Q: A lone tryptophan sits among the aliphatic and charged side chains of this site, on a LuxR family transcriptional regulator from Gordonia, possibly just one domain of it.

The target is: MTNAIVREHYSSPVLSDREVDVLVRWVADRPMREIARDLFITDATVRTHLVRIRGKYRAAGRPATTKIALLVRAIEDGYTTINEIAASVGRANAPAAQPCDGAVRRPGRLAG

The starting minibinder, 75 residues long, is: PSPREEAFAKIADYIEEKLPLIESFEDILRVLKDHFDKYGPYDEDDDEVNRANLAFFVEQYAKMAAALEAKRAAQ

Modelled complex:
């Protein structure tokens, strides 16, 4: 064990594409039912993905159980951005916001 | 004030205390996570609480980011 006890993110967890799809929607405050519908899976399967995501972060020494904690992890690891979350919040508080394109890239991800 | 408003006030007060100590955008995330973990309201099945948490998070991040930029410009 190293002396870098303040934080343990020597290795980022490897989330599957499906886990990333669930995570980014979950931390953007999408209802679980909407996430399931958009991804063509069940609510139970969404919950299973969230359990796996939390487990992967815990195994990496970076536990995150609350939605805000997972949001922070998602930003740290480049799965979403503060600007994307701010747009989600602005959409909830503004009339008929324009759809953003889906081309927001995850930092640190190579061609996939 | 409601329990959520009290929790947000506690977080805001602590953030004001930590502002001079922020050295990076990663520090901002760490401070926010730590204080939400300690004082934040519940977030599981309450859509109004979750929306309020996200709005407050974004607001505080913007405030801390502006303070960091001002600090770097003064150095």
């Amino acid at each position: 064990m190293t002396n870098a006890i303040v934080r343990e993110h020597y290795s980022s967890p490897v989330l599957s594409d499906r886990e990333v799809d669930v995570l980014v929607r979950w931390v953007a405050d999408r209802p679980m039912r909407e996430i399931a519908r958009d991804l063509f899976i069940t609510d139970a399967t969404v919950r299973t993905h969230l359990v796996r995501i939390r487990g992967k972060y815990r195994a990496a020494g970076r536990p995150a159980t609350t939605k805000i904690a997972l949001l922070v992890r998602a930003i740290e690891d480049g799965y979403t951005t503060i600007n994307e979350i701010a747009a989600s919040v602005g959409r909830a508080n503004a009339p008929a916001a324009q759809p953003c394109d889906g081309a927001v890239r995850r930092p640190g991800r190579l061609a996939g | 004030p409601s329990p959520r408003e009290e929790a947000f006030a506690k977080i805001a007060d602590y953030i004001e205390e930590k502002l001079p100590l922020i050295e990076s955008f990663e520090d901002i995330l760490r401070v926010l996570k730590d204080h939400f973990d300690k004082y934040g309201p519940y977030d599981e099945d309450d859509d109004e609480v979750n929306r309020a948490n996200l709005a407050f998070f974004v607001e505080q991040y913007a405030k801390m980011a502006a303070a960091l930029e001002a600090k770097r410009a003064a150095q």

How do they meet?

A: Every structure and binding effect here is computed, and none is measured. The binder's second and third helices cover a greasy patch, with its Phe57 against target Ile68, Leu71, Val72 and Ile82. Binder Glu44 forms a salt bridge with target Arg54, near that tryptophan, Trp26. Each design makes substitutions in the template, the best binder so far.

Q: What happens to affinity with asparagine 50 to aspartate and tyrosine 61 to isoleucine?

A: Predicted affinity falls sharply. In the template, Asn50 touches target Lys67 and Tyr61 rests on target Ile82. The variant cannot be placed reliably, so the cause is unclear.

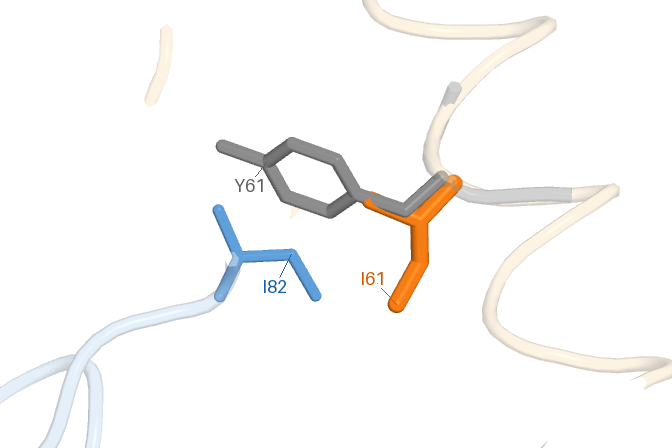
Tyrosine 61 to isoleucine near target Ile82, overlaid on the template's pose, with the old side chain gray, the new one orange and target residues blue. Throughout, dashed lines are the polar contacts of just the one model drawn; the text follows the consensus of the predictions, so the two can differ.

Q: Could leucine 29 to asparagine and leucine 54 to phenylalanine weaken the interaction?

A: Yes, they likely weaken it. Asn29 hydrogen-bonds to target Glu76 but gives up leucine's nonpolar contact with target Ile75. The bulkier Phe54 reaches target Ile68 and Leu71, while the binder moves and its Lys33 leaves target Ala69 and Val72.

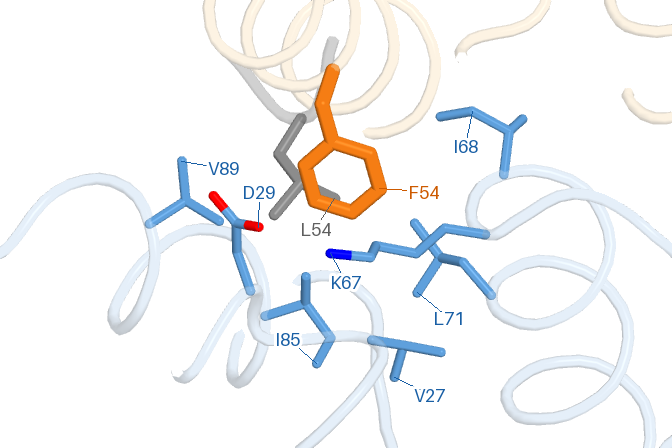
Leucine 54 to phenylalanine among target Lys67, Ile68, Leu71 and Val89.

Q: True or false: with aspartate 13 to alanine and alanine 62 to arginine, the binder holds less well than the template.

A: False; it is predicted to bind better, and becomes the template. Position 13 stays clear of the target. Arg62 spans a gap alanine cannot, hydrogen-bonding to target Asn83, and binder Leu54 gains target Ile68. The new bond is a plausible cause, though untested alone.

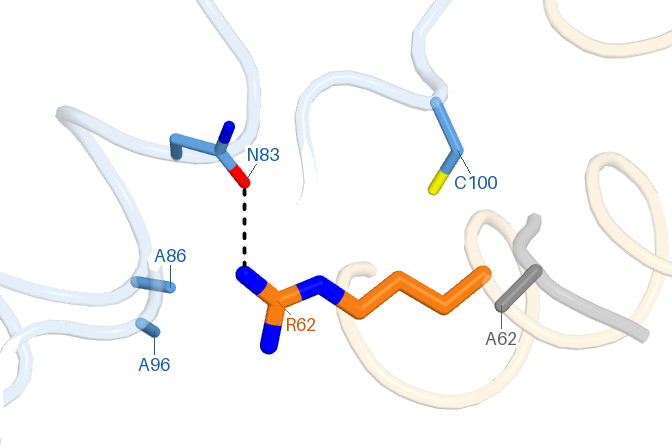
Alanine 62 to arginine beside target Asn83 and Ala86.

Q: What do phenylalanine 25 to glutamate and aspartate 47 to glutamine do to affinity?

A: Predicted affinity holds about steady, and the template stays. Glu25 only grazes target Ile5 and Ile75, where phenylalanine has no lasting contact. Gln47, like the aspartate, merely brushes target Asp29.

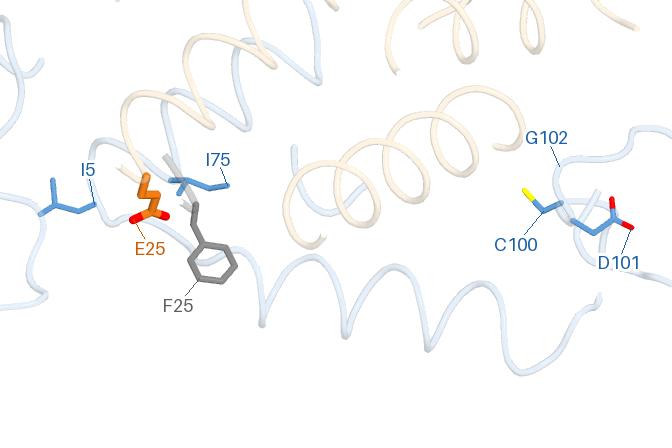
Phenylalanine 25 to glutamate near target Ile5 and Ile75.

Q: Could glutamate 26 to lysine and arginine 51 to tyrosine loosen the complex?

A: Yes, probably by a lot, and no dependable binding arrangement emerges. The original residues only skim target Val6 and Asp29, respectively, so contacts explain little.

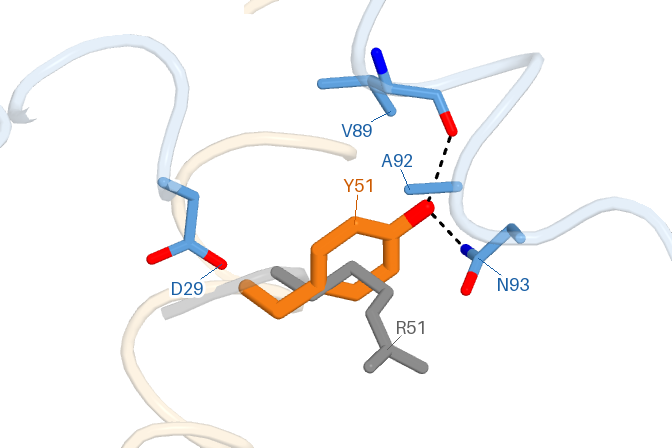
Arginine 51 to tyrosine near target Asp29 and Val89.

Q: True or false: phenylalanine 25 to isoleucine, glutamate 26 to serine, glutamate 44 to aspartate and lysine 71 to arginine reduce binding.

A: True, it is expected to bind less well. None of the new residues keeps hold of the target, and the binder shifts. Asp44 loses glutamate's contacts with target Trp26 and Arg54. Its charge is unchanged, which suggests a lack of reach.

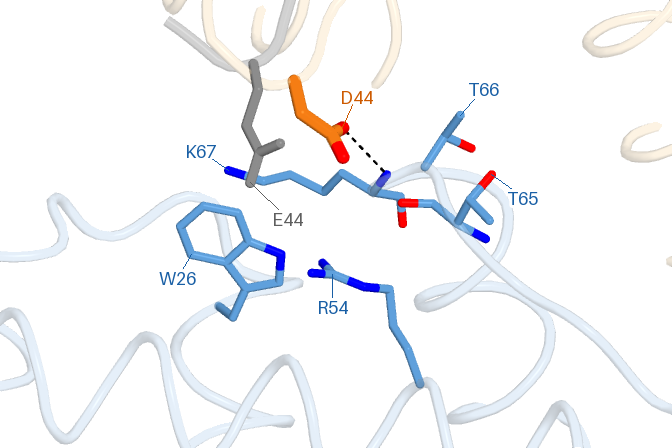
Glutamate 44 to aspartate near target Trp26 and Arg54.

Q: How does affinity respond to glutamate 26 to tryptophan, arginine 51 to glutamate, leucine 54 to valine and valine 58 to leucine?

A: Computed affinity drops steeply. The binder repositions, and its new tryptophan meets target Ile5, Arg7 and Glu76. The shorter Val54 loses target Ile68, while Leu58 keeps target Ala86. Glu51 puts an acid near target Asp29, perhaps unfavorably.

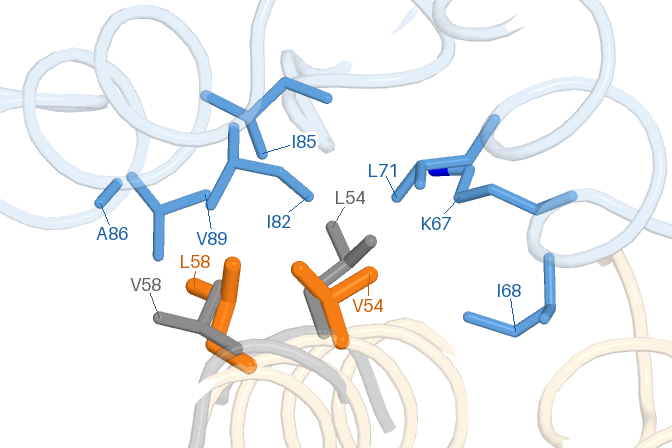
Leucine 54 to valine and valine 58 to leucine, facing target Ile68, Ile85, Ala86 and Val89.

Q: Could glutamate 26 to phenylalanine and lysine 33 to tyrosine weaken binding?

A: Yes, that is the prediction. Phe26 finds target Tyr10. Tyr33 keeps lysine's packing and hydrogen-bonds to target Arg73 and the Pro63 backbone. However, binder Tyr42 loses target Thr66 and binder Glu44 loses target Trp26, which may offset those gains.

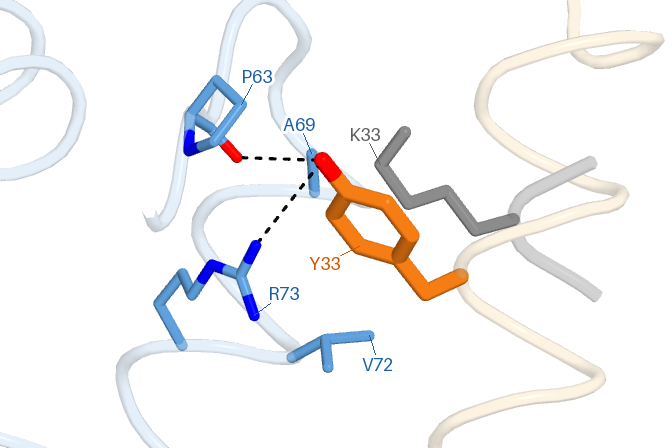
Lysine 33 to tyrosine among target Pro63, Ala69, Val72 and Arg73.

Q: True or false: glutamate 44 to aspartate with leucine 54 to arginine binds less well than the template.

A: True, far less well in the model. Asp44 again misses target Trp26 and Arg54. The binder's new arginine loses leucine's contacts with target Asp29 and Ile68, and the displaced binder's Leu29 leaves target Ile75. A long, charged side chain probably suits this largely greasy spot poorly.

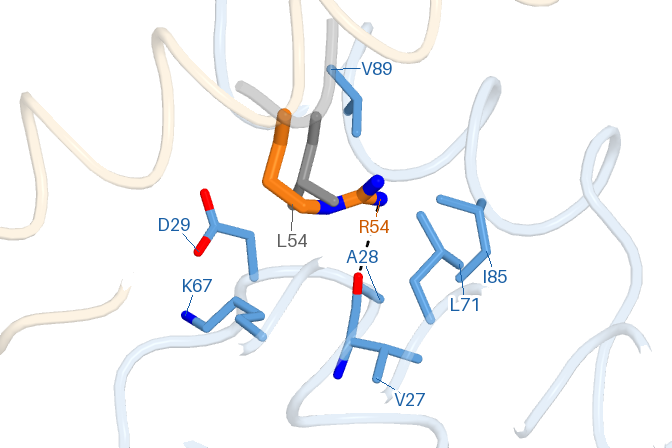
Leucine 54 to arginine near target Asp29, Lys67 and Leu71.

Q: What happens with lysine 33 to arginine and glutamate 69 to aspartate?

A: Predicted affinity falls. Arg33 gains a salt bridge to target Glu76 but loses packing against target Ala69 and Arg73, whose positive charge stays close. As the binder moves, its Leu54 trades target Ile68 for Ile85. Position 69 stays off the interface.

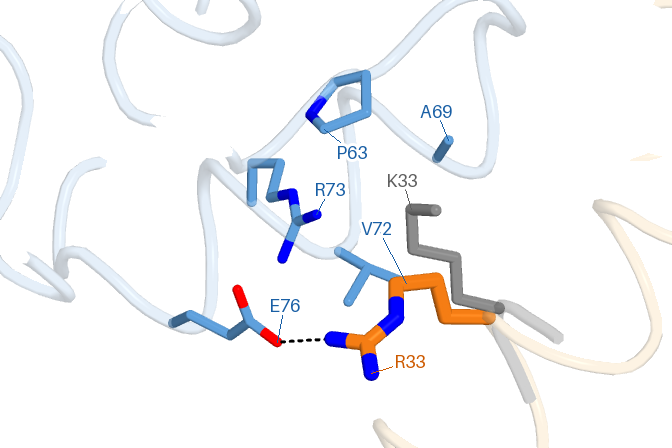
Lysine 33 to arginine near target Val72, Arg73 and Glu76.

Q: Could glutamate 26 to leucine and arginine 62 to glycine cost affinity?

A: Yes, they likely do. In an altered pose, Leu26 meets target Glu76 and binder Arg51 pairs with target Asp29. But Gly62 loses the hydrogen bond to target Asn83, and glycine may also loosen the helix.

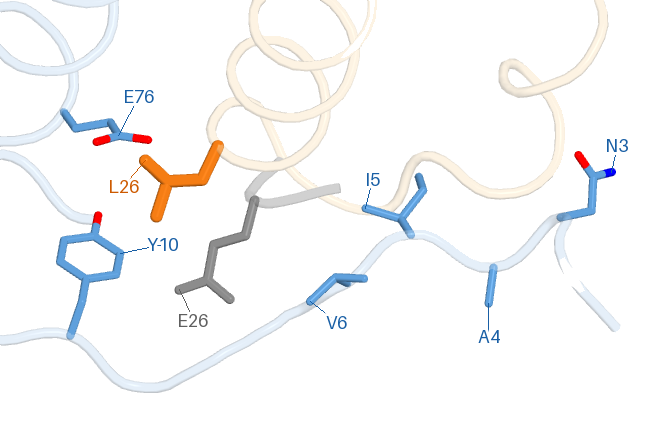
Glutamate 26 to leucine near target Val6 and Glu76.

Q: True or false: leucine 29 to proline, asparagine 53 to methionine, arginine 62 to glutamate and alanine 65 to glycine weaken binding.

A: True, as modelled. Pro29 keeps target Val72 but loses Ile75 and Glu76. Met53 makes less contact with target Ile68 than asparagine does, and Glu62 drops the bond to target Asn83. Gly65 contacts nothing on the target, though it and the proline could destabilize their helices.

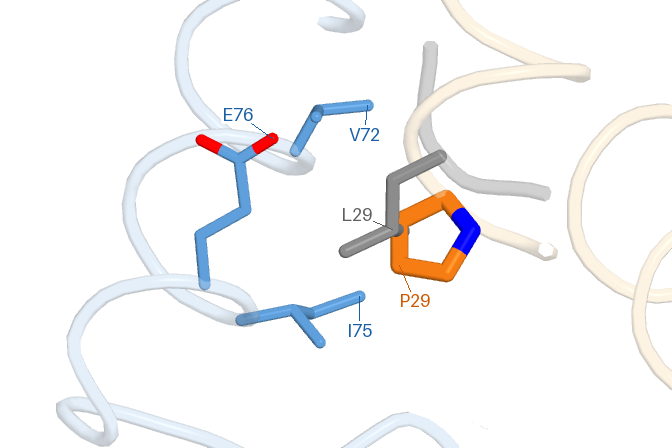
Leucine 29 to proline beside target Val72, Ile75 and Glu76.

Q: Where does affinity go with glutamate 26 to tryptophan and aspartate 37 to leucine?

A: It is predicted to fall a long way. The tryptophan touches target Glu76 and hydrogen-bonds to the target's Ala4 backbone, while Leu37 only skims target Ala69. The binder shifts and its Lys33 loses Ala69, though that hardly explains so large a drop.

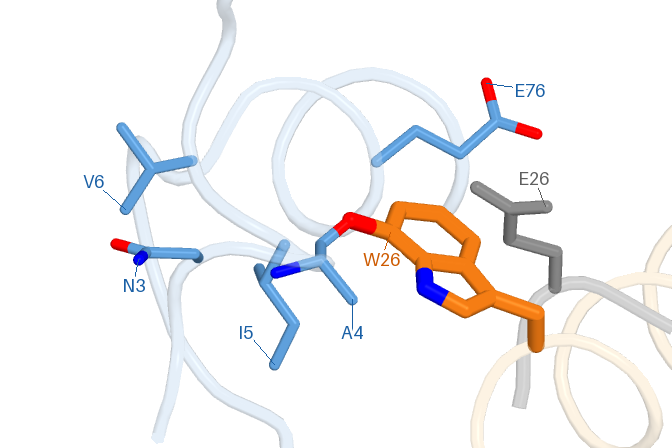
Glutamate 26 to tryptophan near target Ala4 and Glu76.

Q: Could arginine 51 to valine and alanine 55 to isoleucine weaken the interaction?

A: Yes, likely severely, with no trustworthy complex to inspect. The originals lie lightly against target Asp29 and Val89, respectively. Beta-branched residues might crowd this edge or strain the helix, but that is conjecture.

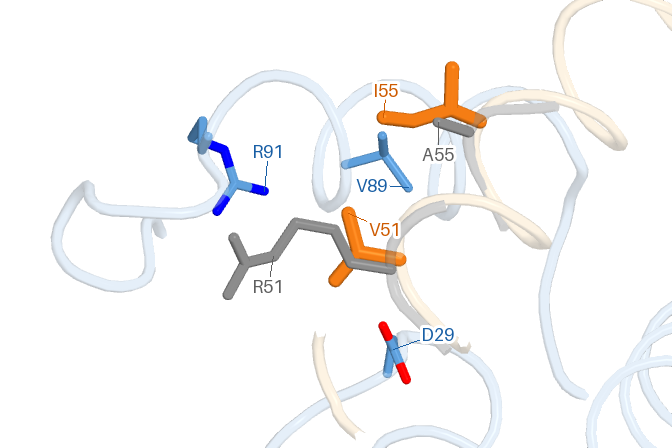
Arginine 51 to valine and alanine 55 to isoleucine near target Asp29 and Val89.

Q: True or false: phenylalanine 25 to tyrosine, leucine 54 to isoleucine, tyrosine 61 to phenylalanine and alanine 65 to valine lower affinity.

A: True, and the predicted loss is large. Ile54 adds target Lys67 and Val89 to leucine's contacts, Phe61 keeps target Ile82, and positions 25 and 65 stay clear. Binder Glu44 loses target Trp26, but the contacts leave the result largely unexplained.

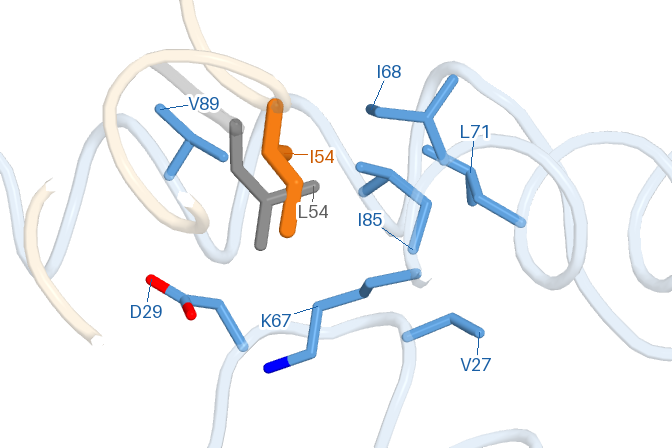
Leucine 54 to isoleucine among target Asp29, Lys67, Ile68 and Val89.

Q: What follows from glycine 40 to phenylalanine, tyrosine 42 to isoleucine, alanine 52 to glycine and leucine 54 to isoleucine?

A: Predicted affinity rises, and this becomes the template. Ile54 makes the same contacts as in the previous design, so the accompanying substitutions seem to matter. Gly52 stays off the target, and Phe40 and Ile42 only brush target Thr66. Binder Asp43 now lies against Thr66 and hydrogen-bonds to the target's Lys67 backbone, suggesting a better-seated loop.

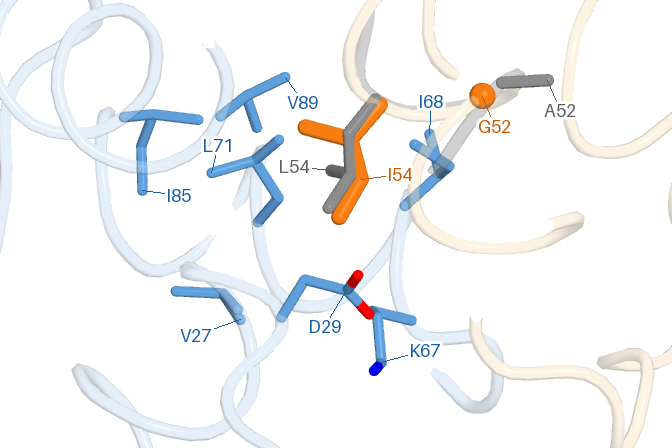
Leucine 54 to isoleucine and alanine 52 to glycine, with target Asp29, Lys67, Ile68 and Val89.

Q: Could leucine 29 to valine, lysine 33 to aspartate, aspartate 43 to serine and isoleucine 54 to leucine weaken binding?

A: Yes, the expected weakening is large. Val29 loses target Val72 and Ile75, Asp33 keeps only Val72, and Ser43 lets go of target Thr66 and Lys67. Leu54 exchanges target Lys67 and Ile68 for Ile85. With losses so widespread, no single substitution can be blamed.

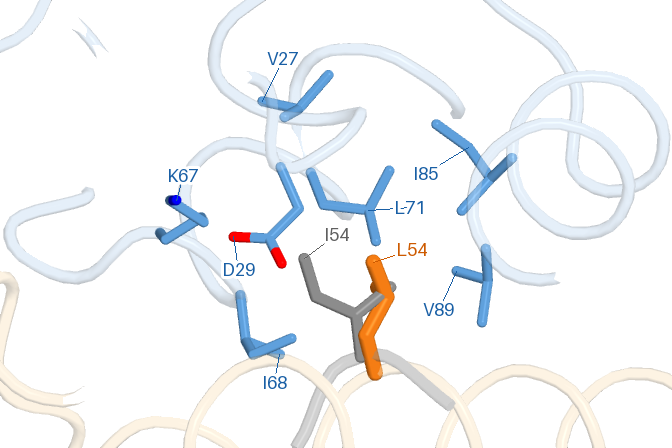
Isoleucine 54 to leucine near target Lys67, Ile68, Ile85 and Val89.

Q: True or false: with tyrosine 14 to glutamate and aspartate 43 to glutamate, the binder holds less well.

A: False; it is predicted to bind better, and takes over as template. Position 14 remains away from the target. Glu43 keeps target Thr66 and the Lys67 backbone bond, and adds a salt bridge to target Arg54, presumably through its extra length. Binder Phe57 also gains target Ile75.

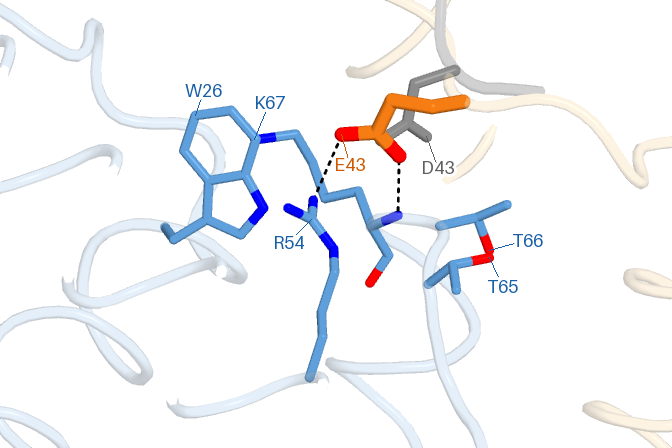
Aspartate 43 to glutamate beside target Arg54, Thr66 and Lys67.

Q: What happens with lysine 33 to glutamine, glutamate 43 to arginine, arginine 51 to lysine and tyrosine 61 to tryptophan?

A: Predicted affinity falls sharply, and the binder shifts. Arg43 loses all of glutamate's contacts, plausibly repelled by target Arg54. Gln33 hydrogen-bonds to target Arg73 but gives up lysine's packing. Lys51 drifts clear, while Trp61 keeps target Ile82.

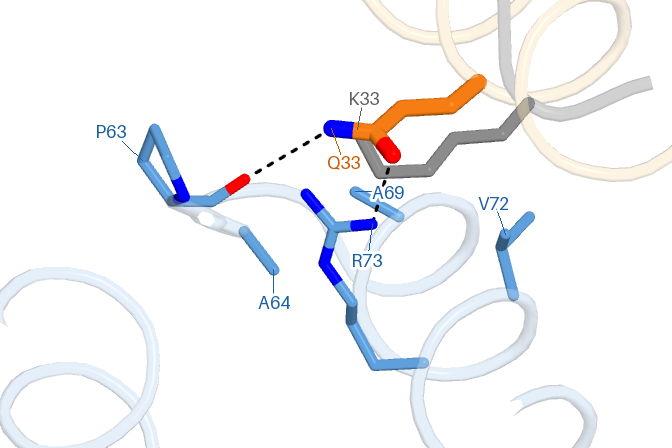
Lysine 33 to glutamine near target Ala69, Val72 and Arg73.

Q: Which design comes out best overall?

A: The template that gains Glu14 and Glu43, which also carries Ala13, Phe40, Ile42, Gly52, Ile54 and Arg62. It is predicted to bind far better than the start, with a confidently modelled interface.

Its sequence is: PSPREEAFAKIAAEIEEKLPLIESFEDILRVLKDHFDKYFPIEEDDDEVNRGNIAFFVEQYRKMAAALEAKRAAQ

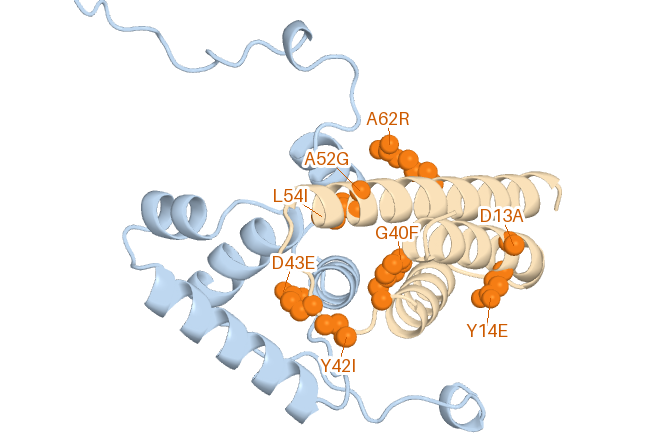
The final complex, target pale blue and binder pale orange, with side chains that differ from the start as orange spheres.

Q: What does this target want from a binder?

A: The predictions favor a nonpolar center, with binder Phe57 and Phe36 on target Ile68, Leu29 on Ile75, and Val58 and Tyr61 on Ile82. Binder position 54 seems to suit a mid-sized aliphatic residue, and Asn50 and Asn53 flank target Lys67 and Ile68. At the rim, they favor binder Glu43 reaching target Arg54, Arg62 reaching Asn83, and Lys33 lying across Ala69 and Val72.

They disfavor shortening Leu29 or the acid that reaches target Arg54, and putting arginine at binder positions 43 or 54. Designs replacing binder Glu26, Lys33, Arg51 or Tyr61 all fare worse, even when they add contacts. Substitutions always come in groups here, so each preference is an inference.